Tuning a minibinder against a CGNR zinc finger protein

A tryptophan, with its broad aromatic ring, sits on one of the strands of a CGNR zinc finger protein from Actinomycetota. Those strands, some nearby loops and a largely hydrophobic helical surface form the site for a 64-residue minibinder with two helices.

The target, which may be one domain of the full protein: MDYEAYAEGAVELVNLDLDSVATVQALVRRRGWERLQARPRDLAELRKAQDRLAVVVDRSAAGDAAAVVREVNALLLAHPIRPQVAGHDARNWHLHVHDGGTVAETLIGEAIFGLAFLITELGADRLGRCEAPGCDRAYLDTSSNRSRRYCGTRCATRVNVAAHRRRQAAQSKP

The starting binder: GEFDFSPSEQKKLKKKIFRKLLKKFQKKLKKLRKKAKKNGPDKEYYQAAAELYTLFLEQFAASI

Modelled complex:
Amino acid sequence: MDYEAYAEGAVELVNLDLDSVATVQALVRRRGWERLQARPRDLAELRKAQDRLAVVVDRSAAGDAAAVVREVNALLLAHPIRPQVAGHDARNWHLHVHDGGTVAETLIGEAIFGLAFLITELGADRLGRCEAPGCDRAYLDTSSNRSRRYCGTRCATRVNVAAHRRRQAAQSKP
Amino acid sequence: GEFDFSPSEQKKLKKKIFRKLLKKFQKKLKKLRKKAKKNGPDKEYYQAAAELYTLFLEQFAASI
Repeated sequence: MDYEAYAEGAVELVNLDLDSVATVQALVRRRGWERLQARPRDLAELRKAQDRLAVVVDRSAAGDAAAVVREVNALLLAHPIRPQVAGHDARNWHLHVHDGGTVAETLIGEAIFGLAFLITELGADRLGRCEAPGCDRAYLDTSSNRSRRYCGTRCATRVNVAAHRRRQAAQSKP
Repeated sequence: GEFDFSPSEQKKLKKKIFRKLLKKFQKKLKKLRKKAKKNGPDKEYYQAAAELYTLFLEQFAASI
């Protein structure tokens, strides 16, 4: 079971700039769903869900584990899932959360599915906001010691380089 | 894994995988319910988690 991949999908939705239907269609293509067509209705639904998913991230970052679970439960009630096993052989199967649903239903359902699994496998305190100056992107922390602080390598490198330069500048002053 | 299964064999395999996942989830829910009955600082969390997993399982099982 690859719950981390589904949970990362939820983080991707939170981080996406939902500015157009074309942005949604690009996401659909990245997920390999080339036959699904995004509609304006999907964009509107995704924007609403993004706001609610952002609340989950912020409650998790604040350490309010019960609130995280309540928000995910409310999302699952509002967006029922229909899990299906997909694939054509035993080694390359996966779960589909919606068969025949809209683009929005599929994306939201997979996000909620991933968050529900994340809570039961790793706990409700695994989502956070990037700590790099000027960045507030969400991230998933799967590290054993909960040590992740940045949304990715680019932000981590930016912070580390700036810290290094400050140390060098401090050392060179008379 | 380049071996093709017949449609009938694929359907059987999918059902077997699904039932295996369902049993795994039922075991996890049982553990959550047991923790939810214990008094302690995490009782409210385990109660909420058991409710979430009950709803999740109901939707999962309905797909068989």

Every structure here is computed, and so is every verdict on whether a change helps, hurts or preserves binding. Each variant is compared with the parent, the best design up to that point. Changes are always in the binder, and the residues they touch belong to the target.

1. Problem: What does A48I, in the second helix, do? Solution: It comes out behind in the prediction and is dropped. A48 rests against the target's V69, whereas the isoleucine variant cannot be placed reliably. A side chain that branches so near the backbone may fit badly where these helices meet.

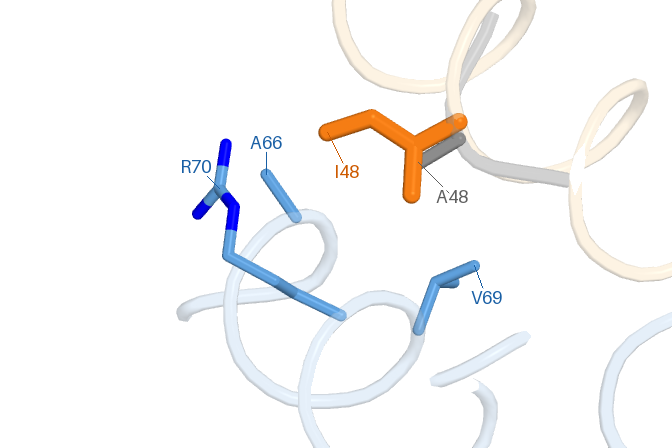
A48I near the target's A66, V69 and R70, with the old side chain gray, the new one orange and target residues blue. The close-ups each come from a single predicted structure, whose polar contacts are dashed; the text counts only contacts that most of the models share.

2. Problem: How does K14L, in the first helix, fare? Solution: It brings a large predicted gain and becomes the parent. Lysine touches only V85, while leucine spreads across P83, Q84 and V85, where proline and valine plausibly favor a greasy partner over a charged one. The neighbors shift too: binder F5 and L13 pick up V85 as I17 and F18 release it.

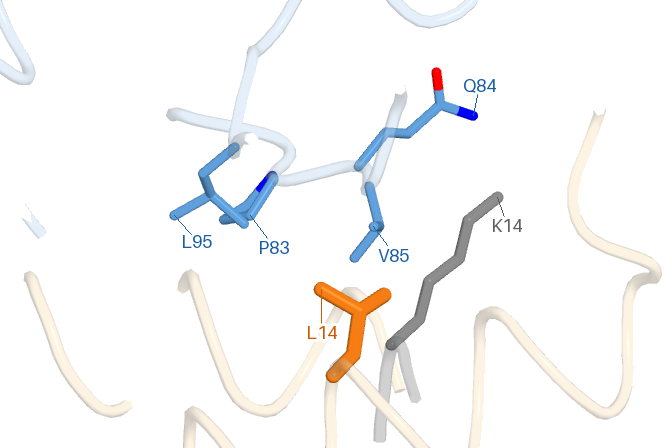
K14L with target P83, Q84, V85 and L95, the old binder laid onto the new pose.

3. Problem: What follows from L14K, F18V and T54S together? Solution: Predicted affinity decreases sharply, and the parent stays. No dependable binding arrangement emerges. Giving up the leucine over P83 to V85 probably hurts, but the starting design docks with lysine there. F18 and T54 have no consistent target contact in the parent, so shrinking them may disturb the binder itself.

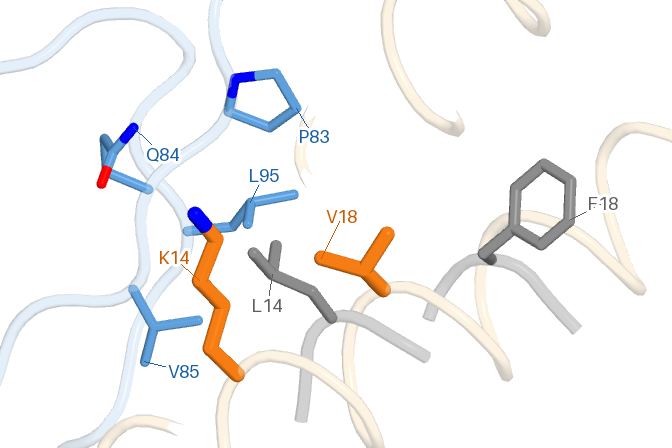
L14K and F18V with target P83, Q84, V85 and L95.

4. Problem: Does F5L, in the N-terminal loop, alter anything? Solution: The prediction is about level, so the change is not kept. Phenylalanine touches V85, A86, D89 and W93, while leucine settles against H88, and binder L13 picks up A90. The loop seems to have more than one acceptable resting place.

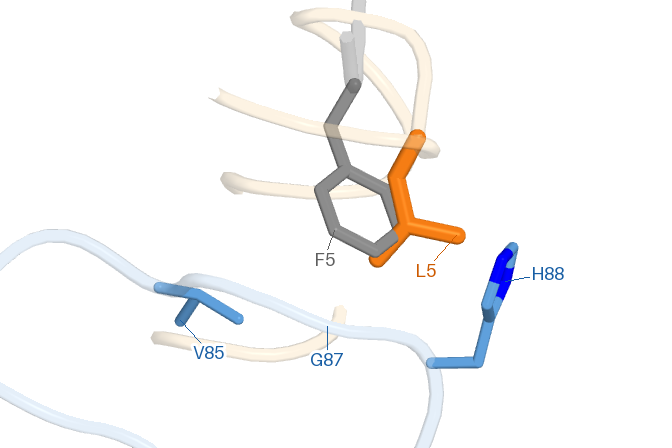
F5L with target V85, G87 and H88, the old binder laid onto the new pose.

5. Problem: How do F5W, Q10H, L21M and A48Q perform as a set? Solution: The modelled interaction is essentially unchanged, and none is adopted. W5 lies against V85, D89 and A90, and H10 adds a hydrogen bond to the V85 backbone. M21 loses the leucine's contact with target M1. Q48 keeps V69, reaches R70 and adds a hydrogen bond to N73. Gains and losses may cancel, but room for glutamine suggests that isoleucine's trouble at 48 is shape more than size.

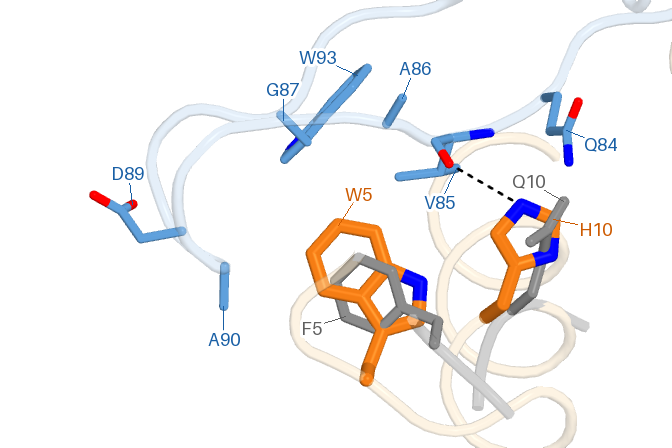
F5W and Q10H with target Q84 to G87, D89, A90 and W93, the old binder laid onto the new pose.

6. Problem: What happens with S63L, near the binder's C-terminus? Solution: It is far inferior by the score and is discarded. Serine only grazes I81, R82 and P83, and with leucine the model finds no convincing complex. The spot may be too cramped for leucine, or may prefer a small polar group beside the target's loop.

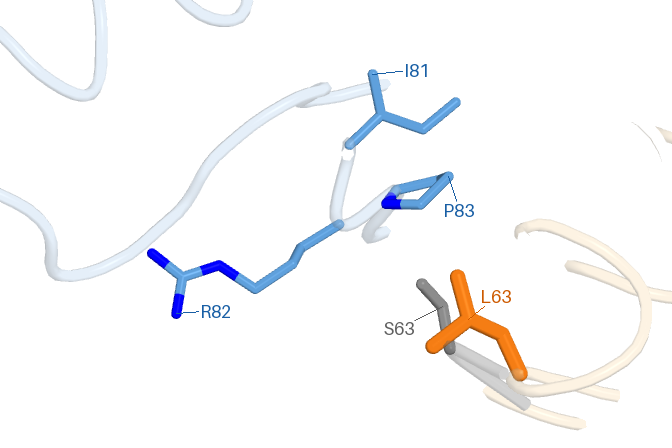
S63L with target I81, R82 and P83.

7. Problem: Where do F5L, L13I, K28Q and L55I lead? Solution: This variant comes out ahead in the prediction, and all four changes carry forward. L5 now lies along G87, H88 and D89, with a backbone-to-backbone hydrogen bond to G87. I13 extends from V85 to A90 and W93, and I55 adds L76 to N73 and L77. Q28 gives up the lysine's hydrogen bond to the T120 backbone. Wider hydrophobic coverage is a plausible cause, though no single change can claim it, and F5L alone is neutral.

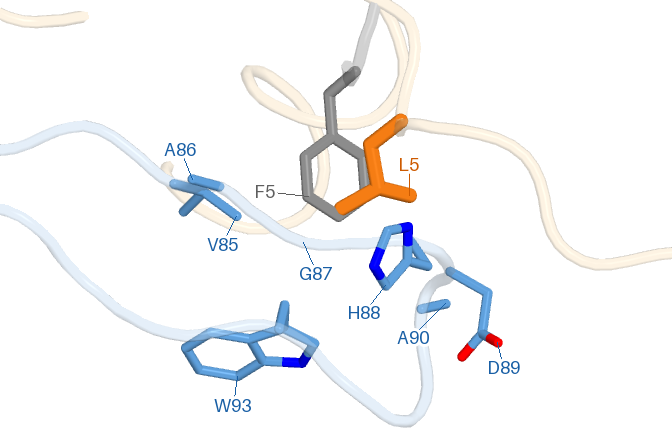
F5L with the target's V85 to A90 stretch and W93.

8. Problem: What is the effect of F3M, A49K and F56V? Solution: The modelled interaction gets stronger, making this the new parent. Position 3 skims G87 to D89 both before and after. K49 reaches I119, presumably with its hydrocarbon stem, where alanine only brushes V69. V56 keeps F117 but lets go of I81 and F113, while binder F25 gains F117. A smaller residue at 56 may let the helices seat better, although the changes are not separated here.

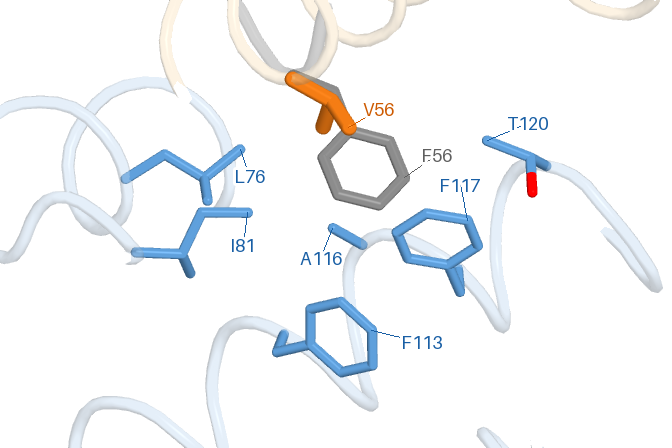
F56V with target L76, I81, F113, A116, F117 and T120.

9. Problem: What does Y53L do to the second helix's fit? Solution: Predicted affinity holds roughly steady, and the parent keeps its tyrosine. Both side chains lean on T120, but only tyrosine hydrogen-bonds to its backbone. That bond appears dispensable while a nonpolar contact remains.

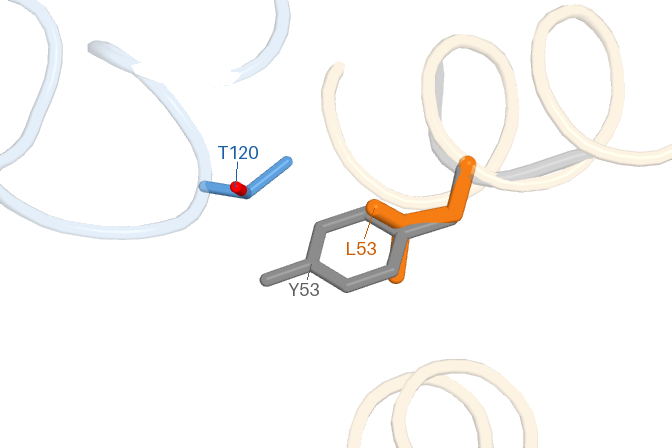
Y53L with target T120.

10. Problem: How do L5D, L52N, Y53P and S63D fare together? Solution: The result is a large predicted loss, and the variant is set aside. The binder no longer has a trustworthy placement. Aspartate at 5 could repel the target's D89, asparagine replaces a leucine nestled among V69, A116 and I119, and proline can break the helix. D63 adds charge beside the I81 to P83 loop. Any of these could contribute.

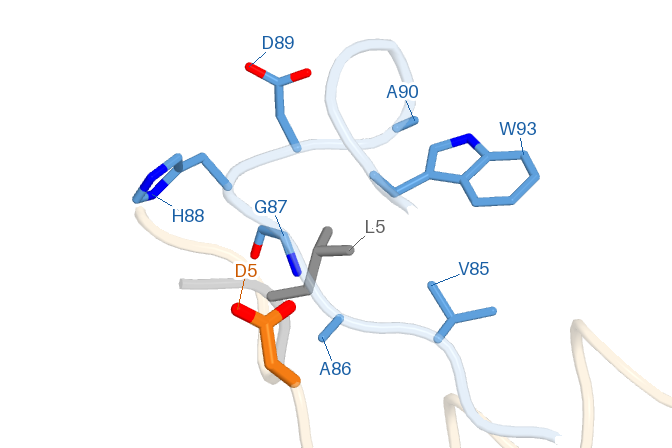
L5D with target V85 to A90 and W93, the variant laid onto the earlier design's pose.

11. Problem: What comes of E51D in the second helix? Solution: It roughly ties with the parent by the score and is not retained. Glutamate rests against N73, which the shorter aspartate hardly reaches. The contact seems to contribute little.

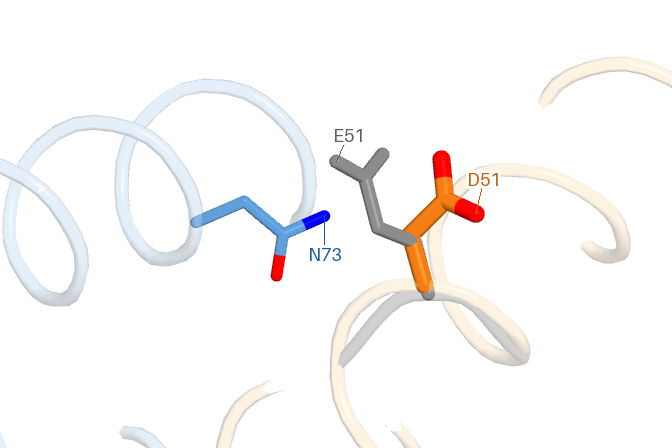
E51D with target N73.

12. Problem: What about L14V, K24H, Y45L and I55V? Solution: The modelled interaction gets much weaker, so the parent stands. V14 loses P83, L45 keeps A65 but loses A66 and V69, and V55 loses N73. H24 turns a salt bridge with E121 into a hydrogen bond. Binder L5 also slips off G87 and D89. Despite some new contacts elsewhere, trimming several side chains probably loosens the fit.

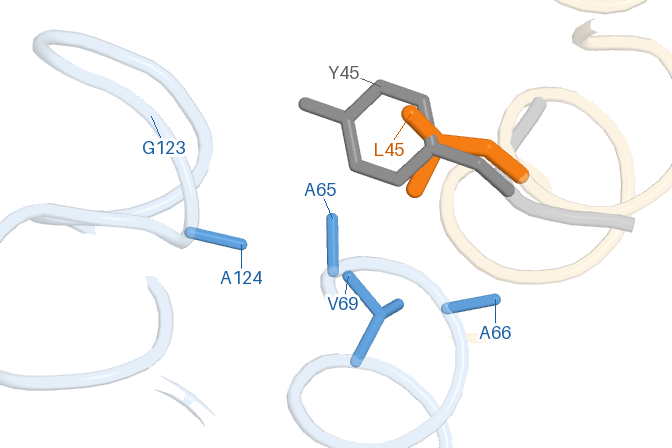
Y45L with target A65, A66, V69, G123 and A124.

13. Problem: How does E51I compare? Solution: The prediction shows no real difference, and glutamate stays. Isoleucine touches N73 just as glutamate does, while binder L5 loses a contact with G87. With both aspartate and isoleucine tolerated, position 51 appears to need no particular charge.

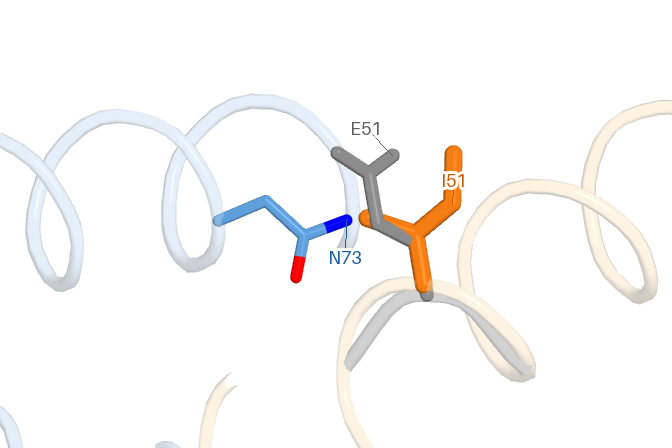
E51I with target N73.

14. Problem: What do D4Y, I13N and L14A bring? Solution: Predicted affinity decreases, and the changes are dropped. Y4 makes fuller contact with H88, and binder L5 gains a backbone hydrogen bond there. However, N13 leaves V85, A90 and W93, and A14 keeps only V85. The lost hydrophobic cover probably outweighs the new loop contacts.

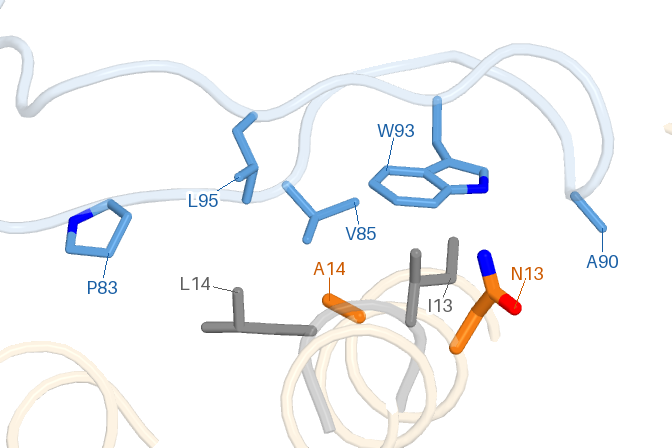
L14A and I13N with target P83, V85, A90, W93 and L95.

15. Problem: How does a variant with I13L, Y45I, A48S and Y53F rank? Solution: It falls far behind in the prediction and is not kept. L13 and S48 preserve their predecessors' contacts. F53 loses the T120 hydrogen bond, but so does the neutral Y53L. I45 loses V69, and binder K49 moves from I119 to V69. Position 45 is a suspect, since both variants lacking its tyrosine fare badly, but neither isolates it and the contacts do not fully explain so large a drop.

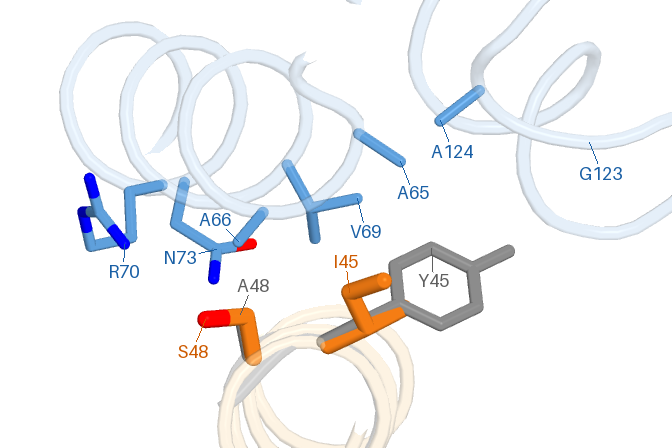
Y45I and A48S with target A65, A66, V69, R70, N73, G123 and A124.

16. Problem: What does M3G do in the N-terminal loop? Solution: Predicted binding is about the same, so methionine remains. It only skims G87 to D89, and glycine still brushes H88. This suggests that the gain in variant 8 owes more to positions 49 and 56 than to the methionine side chain.

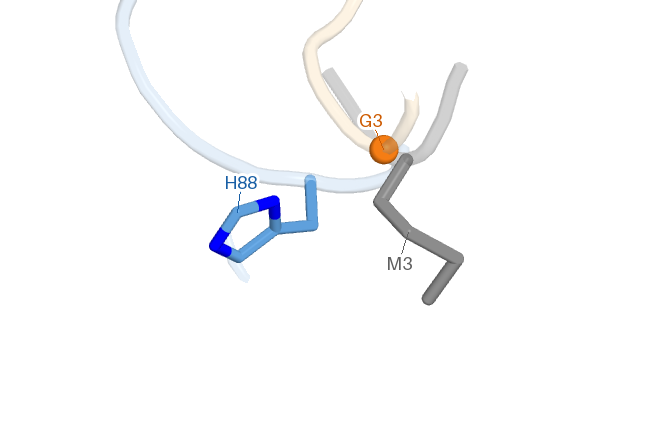
M3G with target H88.

17. Problem: What is the outcome of F25N in the first helix? Solution: It is inferior by the score, and the parent is retained. Phenylalanine covers F117 and T120, while asparagine holds neither. Binder L21 also loses F117, and hydrogen bonds from L52 to N73 and from Y53 to T120 disappear. The ring seems to steady both helices against the target.

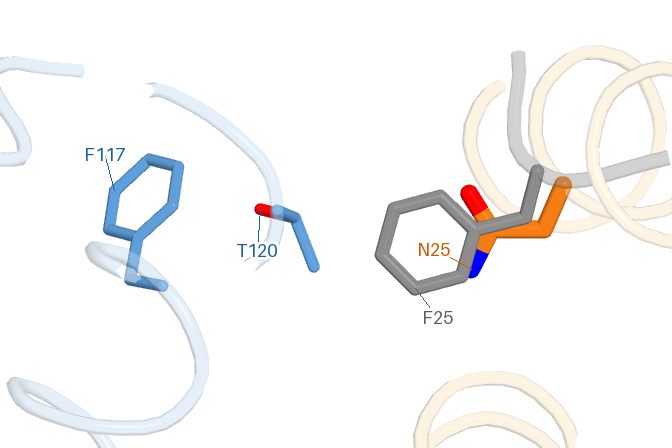
F25N with target F117 and T120.

The best design overall is variant 8, which carries F3M, F5L, L13I, K14L, K28Q, A49K, L55I and F56V. It comes out far ahead of the start in the prediction, with a confidently modelled interface.

Its sequence: GEMDLSPSEQKKILKKIFRKLLKKFQKQLKKLRKKAKKNGPDKEYYQAKAELYTIVLEQFAASI

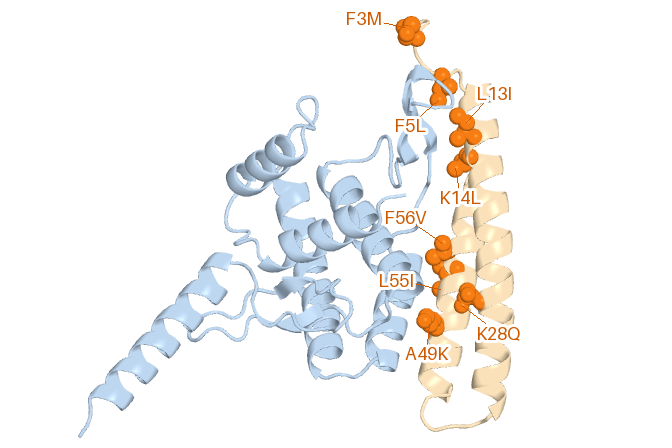
The final complex, with the target pale blue, the binder pale orange and side chains that differ from the start as orange spheres.

The predictions favor a binder that covers two hydrophobic regions. On the target's strands and adjoining loops, the clearest preference is for leucine at binder position 14, over P83 and V85. Beside it, nonpolar residues at 13 and 17 meet W93, while the backbone of L5 pairs with G87.

On the target's helices, the predictions favor phenylalanine at 25 against F117 and T120. Less directly, they support tyrosine at 45 over A65, A66 and V69, leucine at 52 among V69, A116 and I119, and isoleucine at 55 against L76 and L77. Lysine at 49 paired with valine at 56 also fits. Modelled salt bridges from binder K24 to E121 and from binder E44 to R70 flank this region, though neither is tested alone.

Positions 3 and 51 look forgiving, and 53 accepts leucine. The predictions advise against isoleucine at 48, leucine at 63 and asparagine at 25, and more tentatively against proline in the second helix or small or polar replacements at 13, 14 and 52.